Our target is a DUF1127 domain-containing protein from Roseobacteraceae.

Here is its sequence: METTYTANSTTSWFSAPIEALRVNLQKRKIYRQTYCELSSLSDRALADLGLSRSMIKSLAREAAYGA

And here is the starting antibody Fv, with each chain numbered sequentially: VH: QVQLQESGPGLVKPSETLSLTCTVSGGSSSGSVSLWGWIRQPPGKGLEWIGSIYDGEDTYYNPSLKSRVTISVDTSKNQFSLKMNSMTAADTAVYYCARLRLKLDFSGILKTLLYIDYWGQGTLVTVSS VL: QSALTQPPSVSGAPGQRVAISCTGSSANIGRYAGVHWYQQLPRTAPKLLIYGNDKRPSGVPDRFSGSQSGTSASLVITGLQPEDEADYFCQSRDRGRPMPVFGTGTKVTVL

The predicted pose of the binder on its target:
């Protein structure tokens, strides 16, 4: 139910929070997916990518939220 | 933006130890995955990676140099350092400090990009008696 | 000791197109790693020109382009200009380590 939110400039104070929330949820989804995918790799598969497990969290954060 | 500046002696005697320091200044984007590294270039020749350090702790060295190289970090001074033992004339080169980026690339089959986005100015080290 | 192979030199007249090859093996070019390119003007430090095979950092003209196929990569300079006279190095990563592997370098001469 989202009758309290709109997505145009004449109602920007309602539409801005909805768009900001949607973008944030999408970034959190990218973070979780990347983190889980890298974490599930074997040590050999990580090595083929040039990674150690200590790097996984930081790489997932960068992938989702950027620099 | 990040700035890197090498410091140390320009002349080292054969068999002695080279000690270089890189001072890091300027704010770069936080959250980037970076390594801090050393690369050298003999005059008129190509580039050779010496080693890198991740998160102040995990070191990676060129296998051909590993036995005589140590890289360390002093976070209180925003510096990282190179020590290279048993210097010979073949080690005469310009030594660069560098920031390496490590980044995932999802544009096809997953790969990692490891590249240098900032280089120091370089310092010539001559090994001579 | 798996340096990437580049031609020692290439040349072209102003306005022309030059290409620089970078040849490796399955251990360092292709599946797990991208290829990056650096420009080194005389008596200066190298500068990042292309990363991730074909991406240009801000400030690099679009006449510089890169590509990768199989175990080889290519840097192309179109509309060659006198200031493009420099050494160019490709760089990849060795499989199994976060270890940069550089090419042998190519001197570009503008005729």
């Amino acid at each position: 139910m989202e009758t309290t939110y709109t997505a145009n400039s004449t109602t920007s104070w309602f539409s801005a929070p909805i768009e900001a929330l949607r973008v944030n949820l999408q970034k959190r989804k990218i973070y979780r997916q990347t983190y889980c995918e890298l974490s599930s790799l074997s040590d050999r598969a990580l090595a083929d990518l040039g990674l150690s497990r200590s790097m996984i969290k930081s790489l997932a954060r960068e992938a989702a939220y950027g620099a | 933006q990040v700035q890197l500046q090498e410091s140390g002696p320009g002349l080292v005697k054969p068999s002695e130890t080279l000690s270089l320091t890189c001072t890091v200044s300027g704010g770069s984007s936080s959250g980037s995955v970076s390594l801090w590294g050393w690369i050298r270039q003999p005059p008129g020749k190509g580039l050779e990676w010496i080693g890198s350090i991740y998160d102040g702790e995990d070191t990676y060295y060129n296998p051909s140099l590993k036995s005589r190289v140590t890289i360390s970090v002093d976070t209180s001074k925003n510096q990282f350092s190179l020590k290279m033992n048993s210097m010979t004339a073949a080690d005469t080169a310009v030594y660069y400090c560098a920031r390496l980026r490590l980044k995932l690339d999802f544009s096809g089959i997953l790969k990692t990009l490891l590249y240098i986005d900032y280089w120091g100015q370089g310092t010539l080290v001559t090994v001579s008696s | 000791q798996s340096a990437l192979t580049q031609p020692p030199s290439v040349s072209g007249a102003p306005g022309q197109r030059v290409a620089i090859s970078c040849t490796g093996s399955s251990a360092n070019i292709g599946r797990y790693a991208g290829v990056h390119w650096y420009q080194q003007l005389p008596r200066t430090a190298p500068k990042l020109l292309i990363y991730g095979n074909d991406k240009r950092p801000s400030g690099v003209p679009d006449r510089f382009s890169g590509s990768q196929s199989g175990t080889s990569a290519s840097l192309v300079i179109t509309g060659l200009q006198p200031e493009d006279e420099a050494d160019y190095f490709c760089q990849s990563r060795d499989r199994g380590r976060p270890m940069p592997v550089f090419g042998t370098g190519t001197k570009v001469t503008v005729l």

Every structure and binding effect we discuss is a computed prediction, and none has been measured.

We begin with heavy K103Y, in CDR-H3, where the lysine only grazes target L59 and E62. When we evaluate the edit, it hurts predicted binding, so the starting design remains our incumbent. The tyrosine just brushes E62, and light Y32 picks up packing on target L49. Perhaps a positive charge near that glutamate is useful even without a close contact.

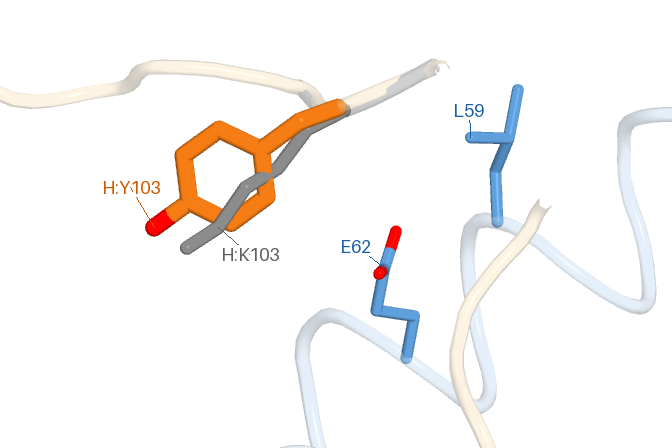
Heavy K103Y beside target L59 and E62, with the old side chain gray, the new one orange and target residues blue. Throughout, dashed lines are the polar contacts of just the one model drawn; some don't hold up in repeat predictions, and the text doesn't count them.

Round two combines heavy S32G/T112K with light P98V. Heavy S32 skims target E62, and light P98 skims target G50. Heavy T112, in CDR-H3, hydrogen-bonds to the backbone of target L49 and packs against L49 and L51. In summary, the prediction is a large setback, and we keep the incumbent. No reliable bound structure emerges. I suspect the lysine, which puts a long, charged chain against two leucines, but we cannot separate it from its companions.

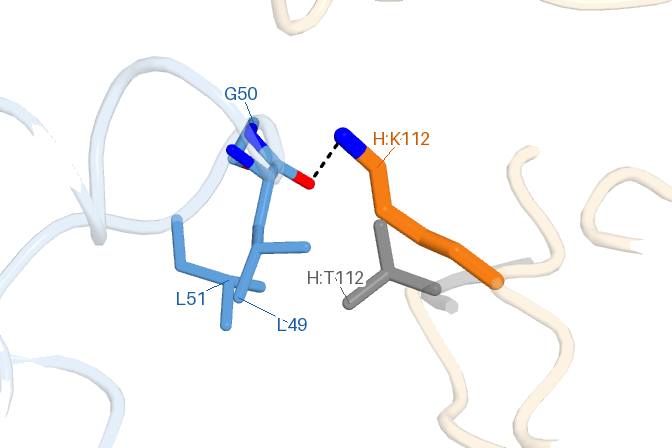
Heavy T112K with target L49, G50 and L51.

Now take light P98L alone, replacing that CDR-L3 proline at the fringe of target G50. The predicted call is better, and this becomes the incumbent. The leucine packs on target G50 and M55, and heavy V33 gains a backbone hydrogen bond to target E62. Meanwhile, heavy D58 loses its hydrogen bond to target S54, and heavy L102 comes off M55. The likely benefit is that leucine reaches nonpolar surface that proline leaves uncovered.

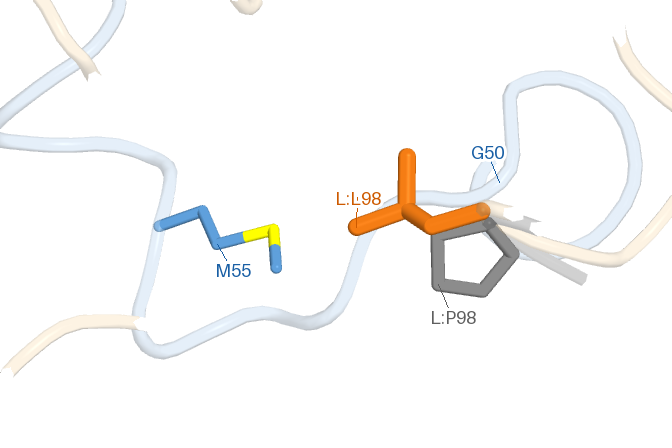
Light P98L with target G50 and M55.

Next comes heavy Y54H, in CDR-H2, where the tyrosine rests against target M55. Relative to the incumbent, modelled binding deteriorates, and we drop the edit. Histidine still packs on M55, but heavy V33 loses both its packing and its hydrogen bond at target E62, and light R95 stops packing on target D48. A smaller, more polar ring may be a poorer partner for methionine, letting the binder shift.

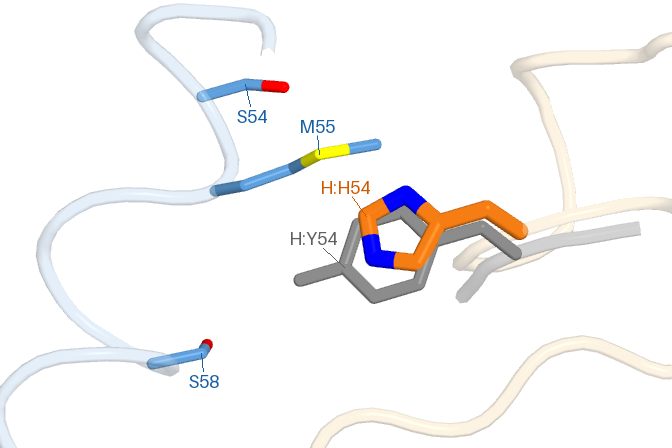
Heavy Y54H with target S54, M55 and S58.

Round five is light D54N, at a CDR-L2 aspartate with no lasting target contact. The variant's predicted affinity seems about the same as the incumbent's, so we leave it behind. Asparagine does not engage the target either, and charge here probably matters little.

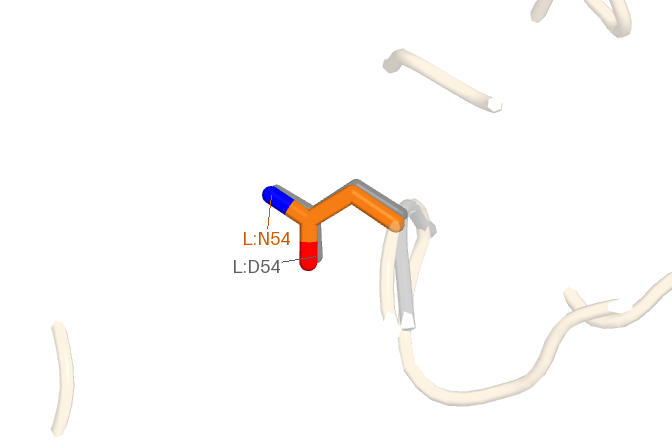
Light D54N, with no target residue near enough to draw.

What about light R95K? This CDR-L3 arginine packs on target D48 and forms a salt bridge with it, but also sits near the like charge of target R44. With lysine, the modelled association is on par with the incumbent, which stays. Packing on D48 survives, while the salt bridge and the close approach to R44 disappear, as does the heavy V33 hydrogen bond to target E62. Lost attraction and relieved repulsion may roughly cancel.

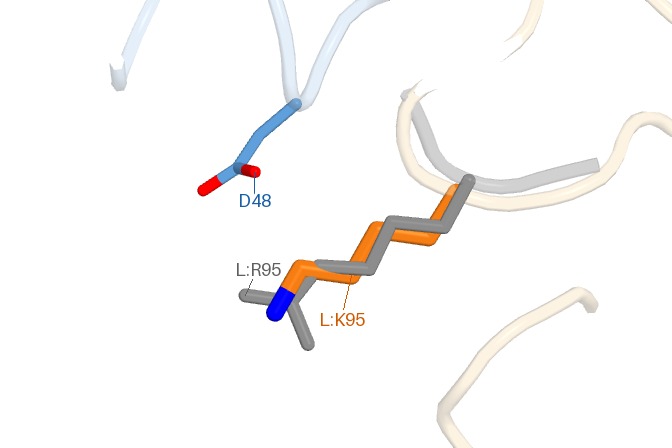
Light R95K with target D48.

Round seven brings together heavy T112V and light Y32R/L98H. The threonine holds the target L49 backbone and packs on L49 and L51. Light Y32, in CDR-L1, lightly touches target D48 and L49, and light L98 covers target G50 and M55. Together, the edits hurt predicted binding, and we discard them.

Valine keeps the packing but has no hydroxyl for the hydrogen bond, and the arginine merely grazes L49. Histidine bonds to the G50 backbone and packs on G50, L51 and M55. Elsewhere, heavy L102 and F106 gain packing on target M55 and A63, respectively, while heavy L110 leaves L49 and heavy V33 loses its bond to target E62. The weakened hold on L49 is a plausible cost, though no edit is tested alone.

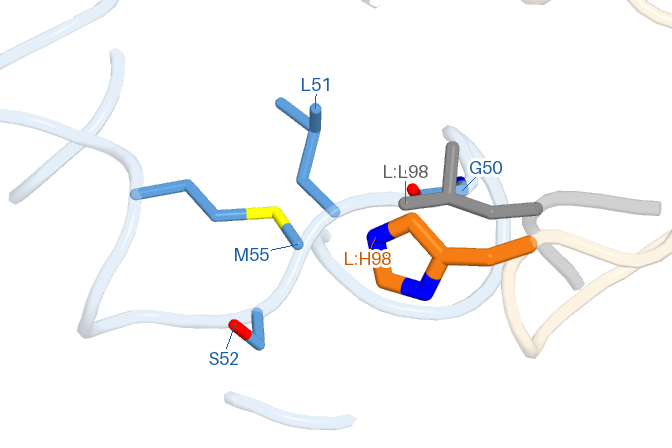
Light L98H with target G50, L51, S52 and M55.

We return to the lysine that brushes target E62, this time with heavy K103R. The computed result amounts to a neutral change, and lysine stays. Arginine makes the same glancing contact. Set beside the tyrosine result, this suggests that the position prefers a positive charge and accepts either carrier.

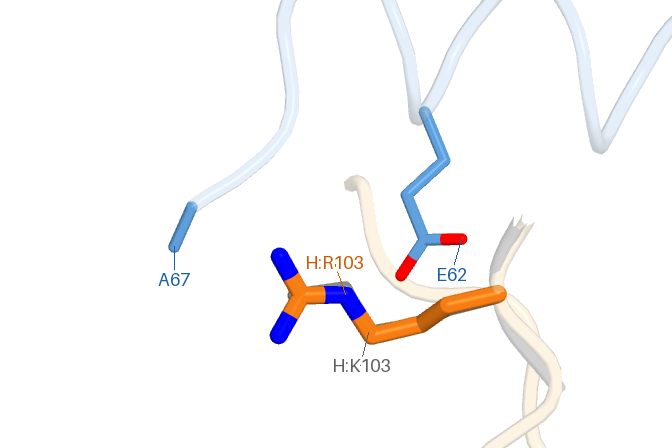
Heavy K103R with target E62 and A67.

Round nine is heavy R101V/L102E/F106H with light R95Y. In CDR-H3, R101 forms a salt bridge with target E62, L102 packs on target L51 and L59, and F106 packs on target T34. Light R95 pairs with target D48, close to R44. The predicted call is far worse, and the incumbent stands. The variant has no dependable binding pose. It removes the salt bridges to both acids and puts a carboxylate among leucines, and any of these changes could contribute.

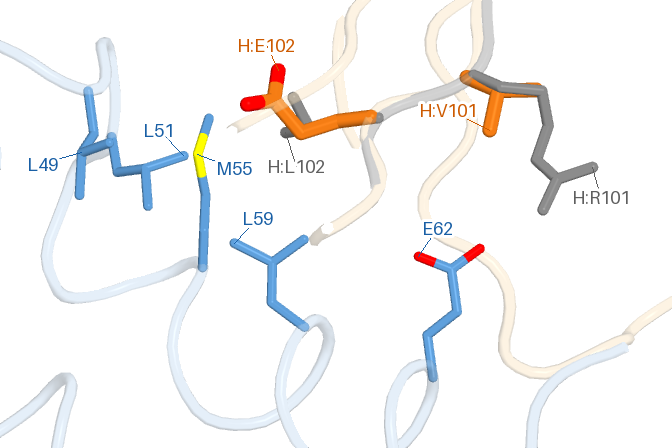
Heavy R101V/L102E laid onto the earlier design's pose, with target L49, L51, M55, L59 and E62.

Now consider heavy F106L with light G96N/L98F. Heavy F106 lies against target T34, light G96 makes a backbone-to-backbone hydrogen bond with target A47, and light L98 packs on target G50 and M55. Against the incumbent, predicted binding deteriorates, so none of these is kept.

Heavy L106 packs on target A63 instead, light N96 has no stable contact, and light F98 settles on G50, L51 and S52. Heavy Y54 and D58 engage target S54, and heavy L102 regains M55, but heavy V33 lets go of target E62. Glycine may permit a backbone shape that reaches A47, although the other edits could equally explain the decline.

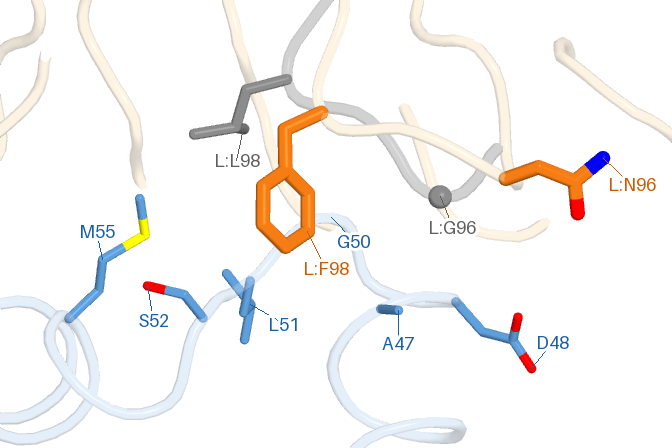
Light G96N/L98F with target A47, D48, G50, L51, S52 and M55.

Round eleven is heavy L114F, at a CDR-H3 leucine that makes no persistent contact with the target. Predicted affinity appears higher, and we have a new incumbent. Yet the phenylalanine makes no persistent contact either. Instead, heavy L102 packs on target M55 and light R93 hydrogen-bonds to the target D48 backbone, while light L98 leaves M55 and heavy V33 loses its bond to target E62. The ring may help position the surrounding loops, but the contacts do not settle the question.

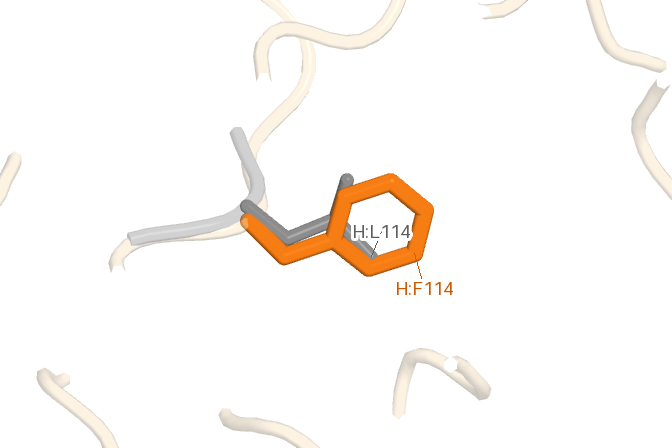
Heavy L114F, with no target residue within drawing range.

Next we have heavy S32E/F106Y with light A33N. Heavy S32, in CDR-H1, skims target E62, heavy F106 packs on target T34, and light A33, in CDR-L1, has no regular partner on the target. The modelled association is favored over the incumbent, so all three edits go forward.

The tyrosine hydrogen-bonds to target E37, while heavy E32 still only skims E62 and light N33 stays out of contact. Heavy V33 recovers its bond to E62, and heavy L102 loses its packing on target L59. A hydroxyl reaching a carboxylate is an appealing explanation, but the credit belongs to the set.

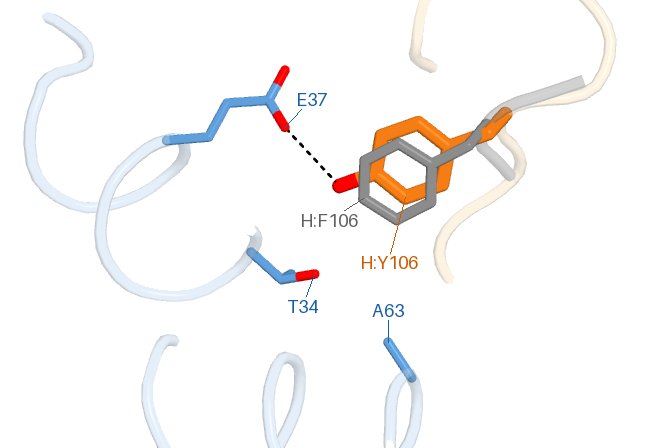
Heavy F106Y with target T34, E37 and A63.

Round thirteen combines heavy Y54L/Y106F/T112K with light R97E. Heavy Y54 packs on target M55, heavy Y106 bonds to target E37, and heavy T112 grips target L49 and L51. Light R97, in CDR-L3, just touches target A47 and G50. This combination severely hurts predicted binding, and we set it aside. Again, there is no trustworthy pose from which to read contacts. Both variants carrying T112K end this way, which strengthens our suspicion, but this one also removes the hydroxyl that reaches E37 and brings a negative charge toward the neighborhood of target D48.

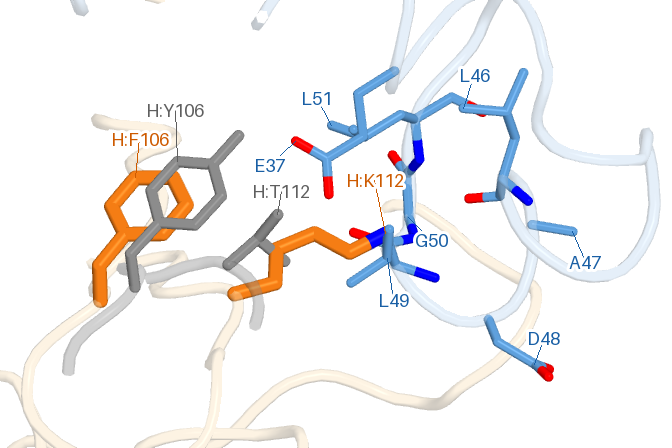
Heavy Y106F/T112K laid onto the earlier design's pose, with target E37 and the stretch from L46 to L51.

Then comes heavy E57N, at a CDR-H2 glutamate that does not consistently meet the target. In sum, the prediction is neutral, and the incumbent is unchanged. Asparagine stays out of contact too, so the interface seems indifferent to this charge.

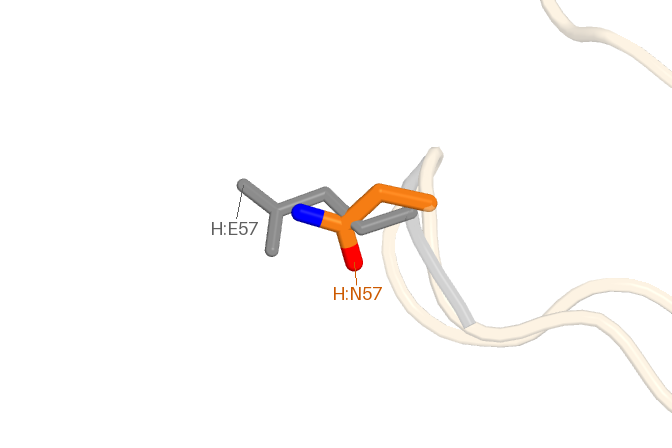
Heavy E57N, with no target residue close enough to show.

Round fifteen tries heavy E57N/I116F with light Y32F/D94Q. Light Y32 packs on target D48, while heavy E57, heavy I116 in CDR-H3 and light D94 in CDR-L3 have no sustained target contacts. The predicted call is better, and we adopt all four.

Light F32 only brushes D48 and L49, and the other new residues remain out of contact. Around them, heavy F114 now packs on target G50, heavy L102 trades target M55 for L59, and the backbone bond to target A47 passes from light G96 to R97. Since E57N is neutral alone, the gain probably involves the others, perhaps by reshaping the two CDR3 loops.

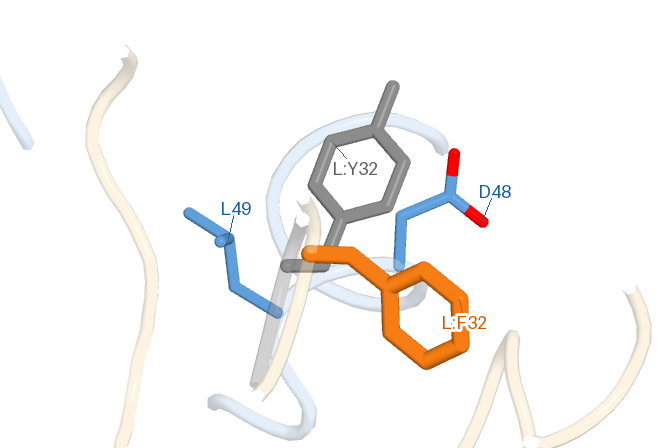
Light Y32F with target D48 and L49.

That variant is our overall best, with a confidently modelled interface and predicted binding far better than the start. It carries heavy S32E/E57N/F106Y/L114F/I116F and light Y32F/A33N/D94Q/P98L.

Here is its sequence: VH: QVQLQESGPGLVKPSETLSLTCTVSGGSSSGEVSLWGWIRQPPGKGLEWIGSIYDGNDTYYNPSLKSRVTISVDTSKNQFSLKMNSMTAADTAVYYCARLRLKLDYSGILKTLFYFDYWGQGTLVTVSS VL: QSALTQPPSVSGAPGQRVAISCTGSSANIGRFNGVHWYQQLPRTAPKLLIYGNDKRPSGVPDRFSGSQSGTSASLVITGLQPEDEADYFCQSRQRGRLMPVFGTGTKVTVL

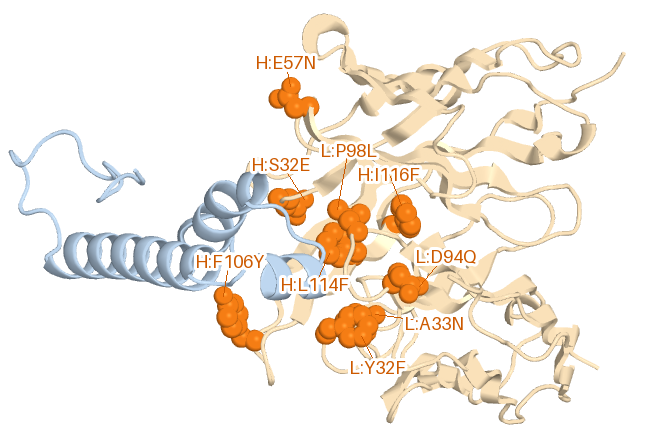
The whole final complex, with the target pale blue, the binder pale orange and side chains that differ from the start as orange spheres.

So what does this target want? The predictions favor nonpolar cover for target L49, L51, M55 and L59. Heavy L102, L104 and L110 supply leucines, heavy V33 adds packing at L59, and heavy Y54 and Y60 lay aromatic rings on M55. Heavy T112 suits this surface because it can both pack and hydrogen-bond to the L49 backbone. Around the target's G50 loop, the favored choices are leucine at light 98 and phenylalanine at heavy 114, even though the former's direct contacts vary and the latter helps before it touches the target.

At the polar edges, the models pair target E62 with heavy R101 and the heavy V33 backbone, with a positive residue nearby at heavy 103. Heavy D58 and Y54 hydrogen-bond to target S54 and S58, respectively, while light R93 and R97 hold the target backbone at D48 and A47. Tyrosine at heavy 106 can reach target E37, though that bond is not among the final design's main contacts, and the light R95 salt bridge appears dispensable when lysine takes its place.

The predictions argue against histidine at heavy 54 and tyrosine at heavy 103. More tentatively, because the evidence comes from combined edits, they favor keeping charges out of heavy 102 and 112, and preserving the hydroxyl of heavy T112, the arginine at heavy 101 and the glycine at light 96.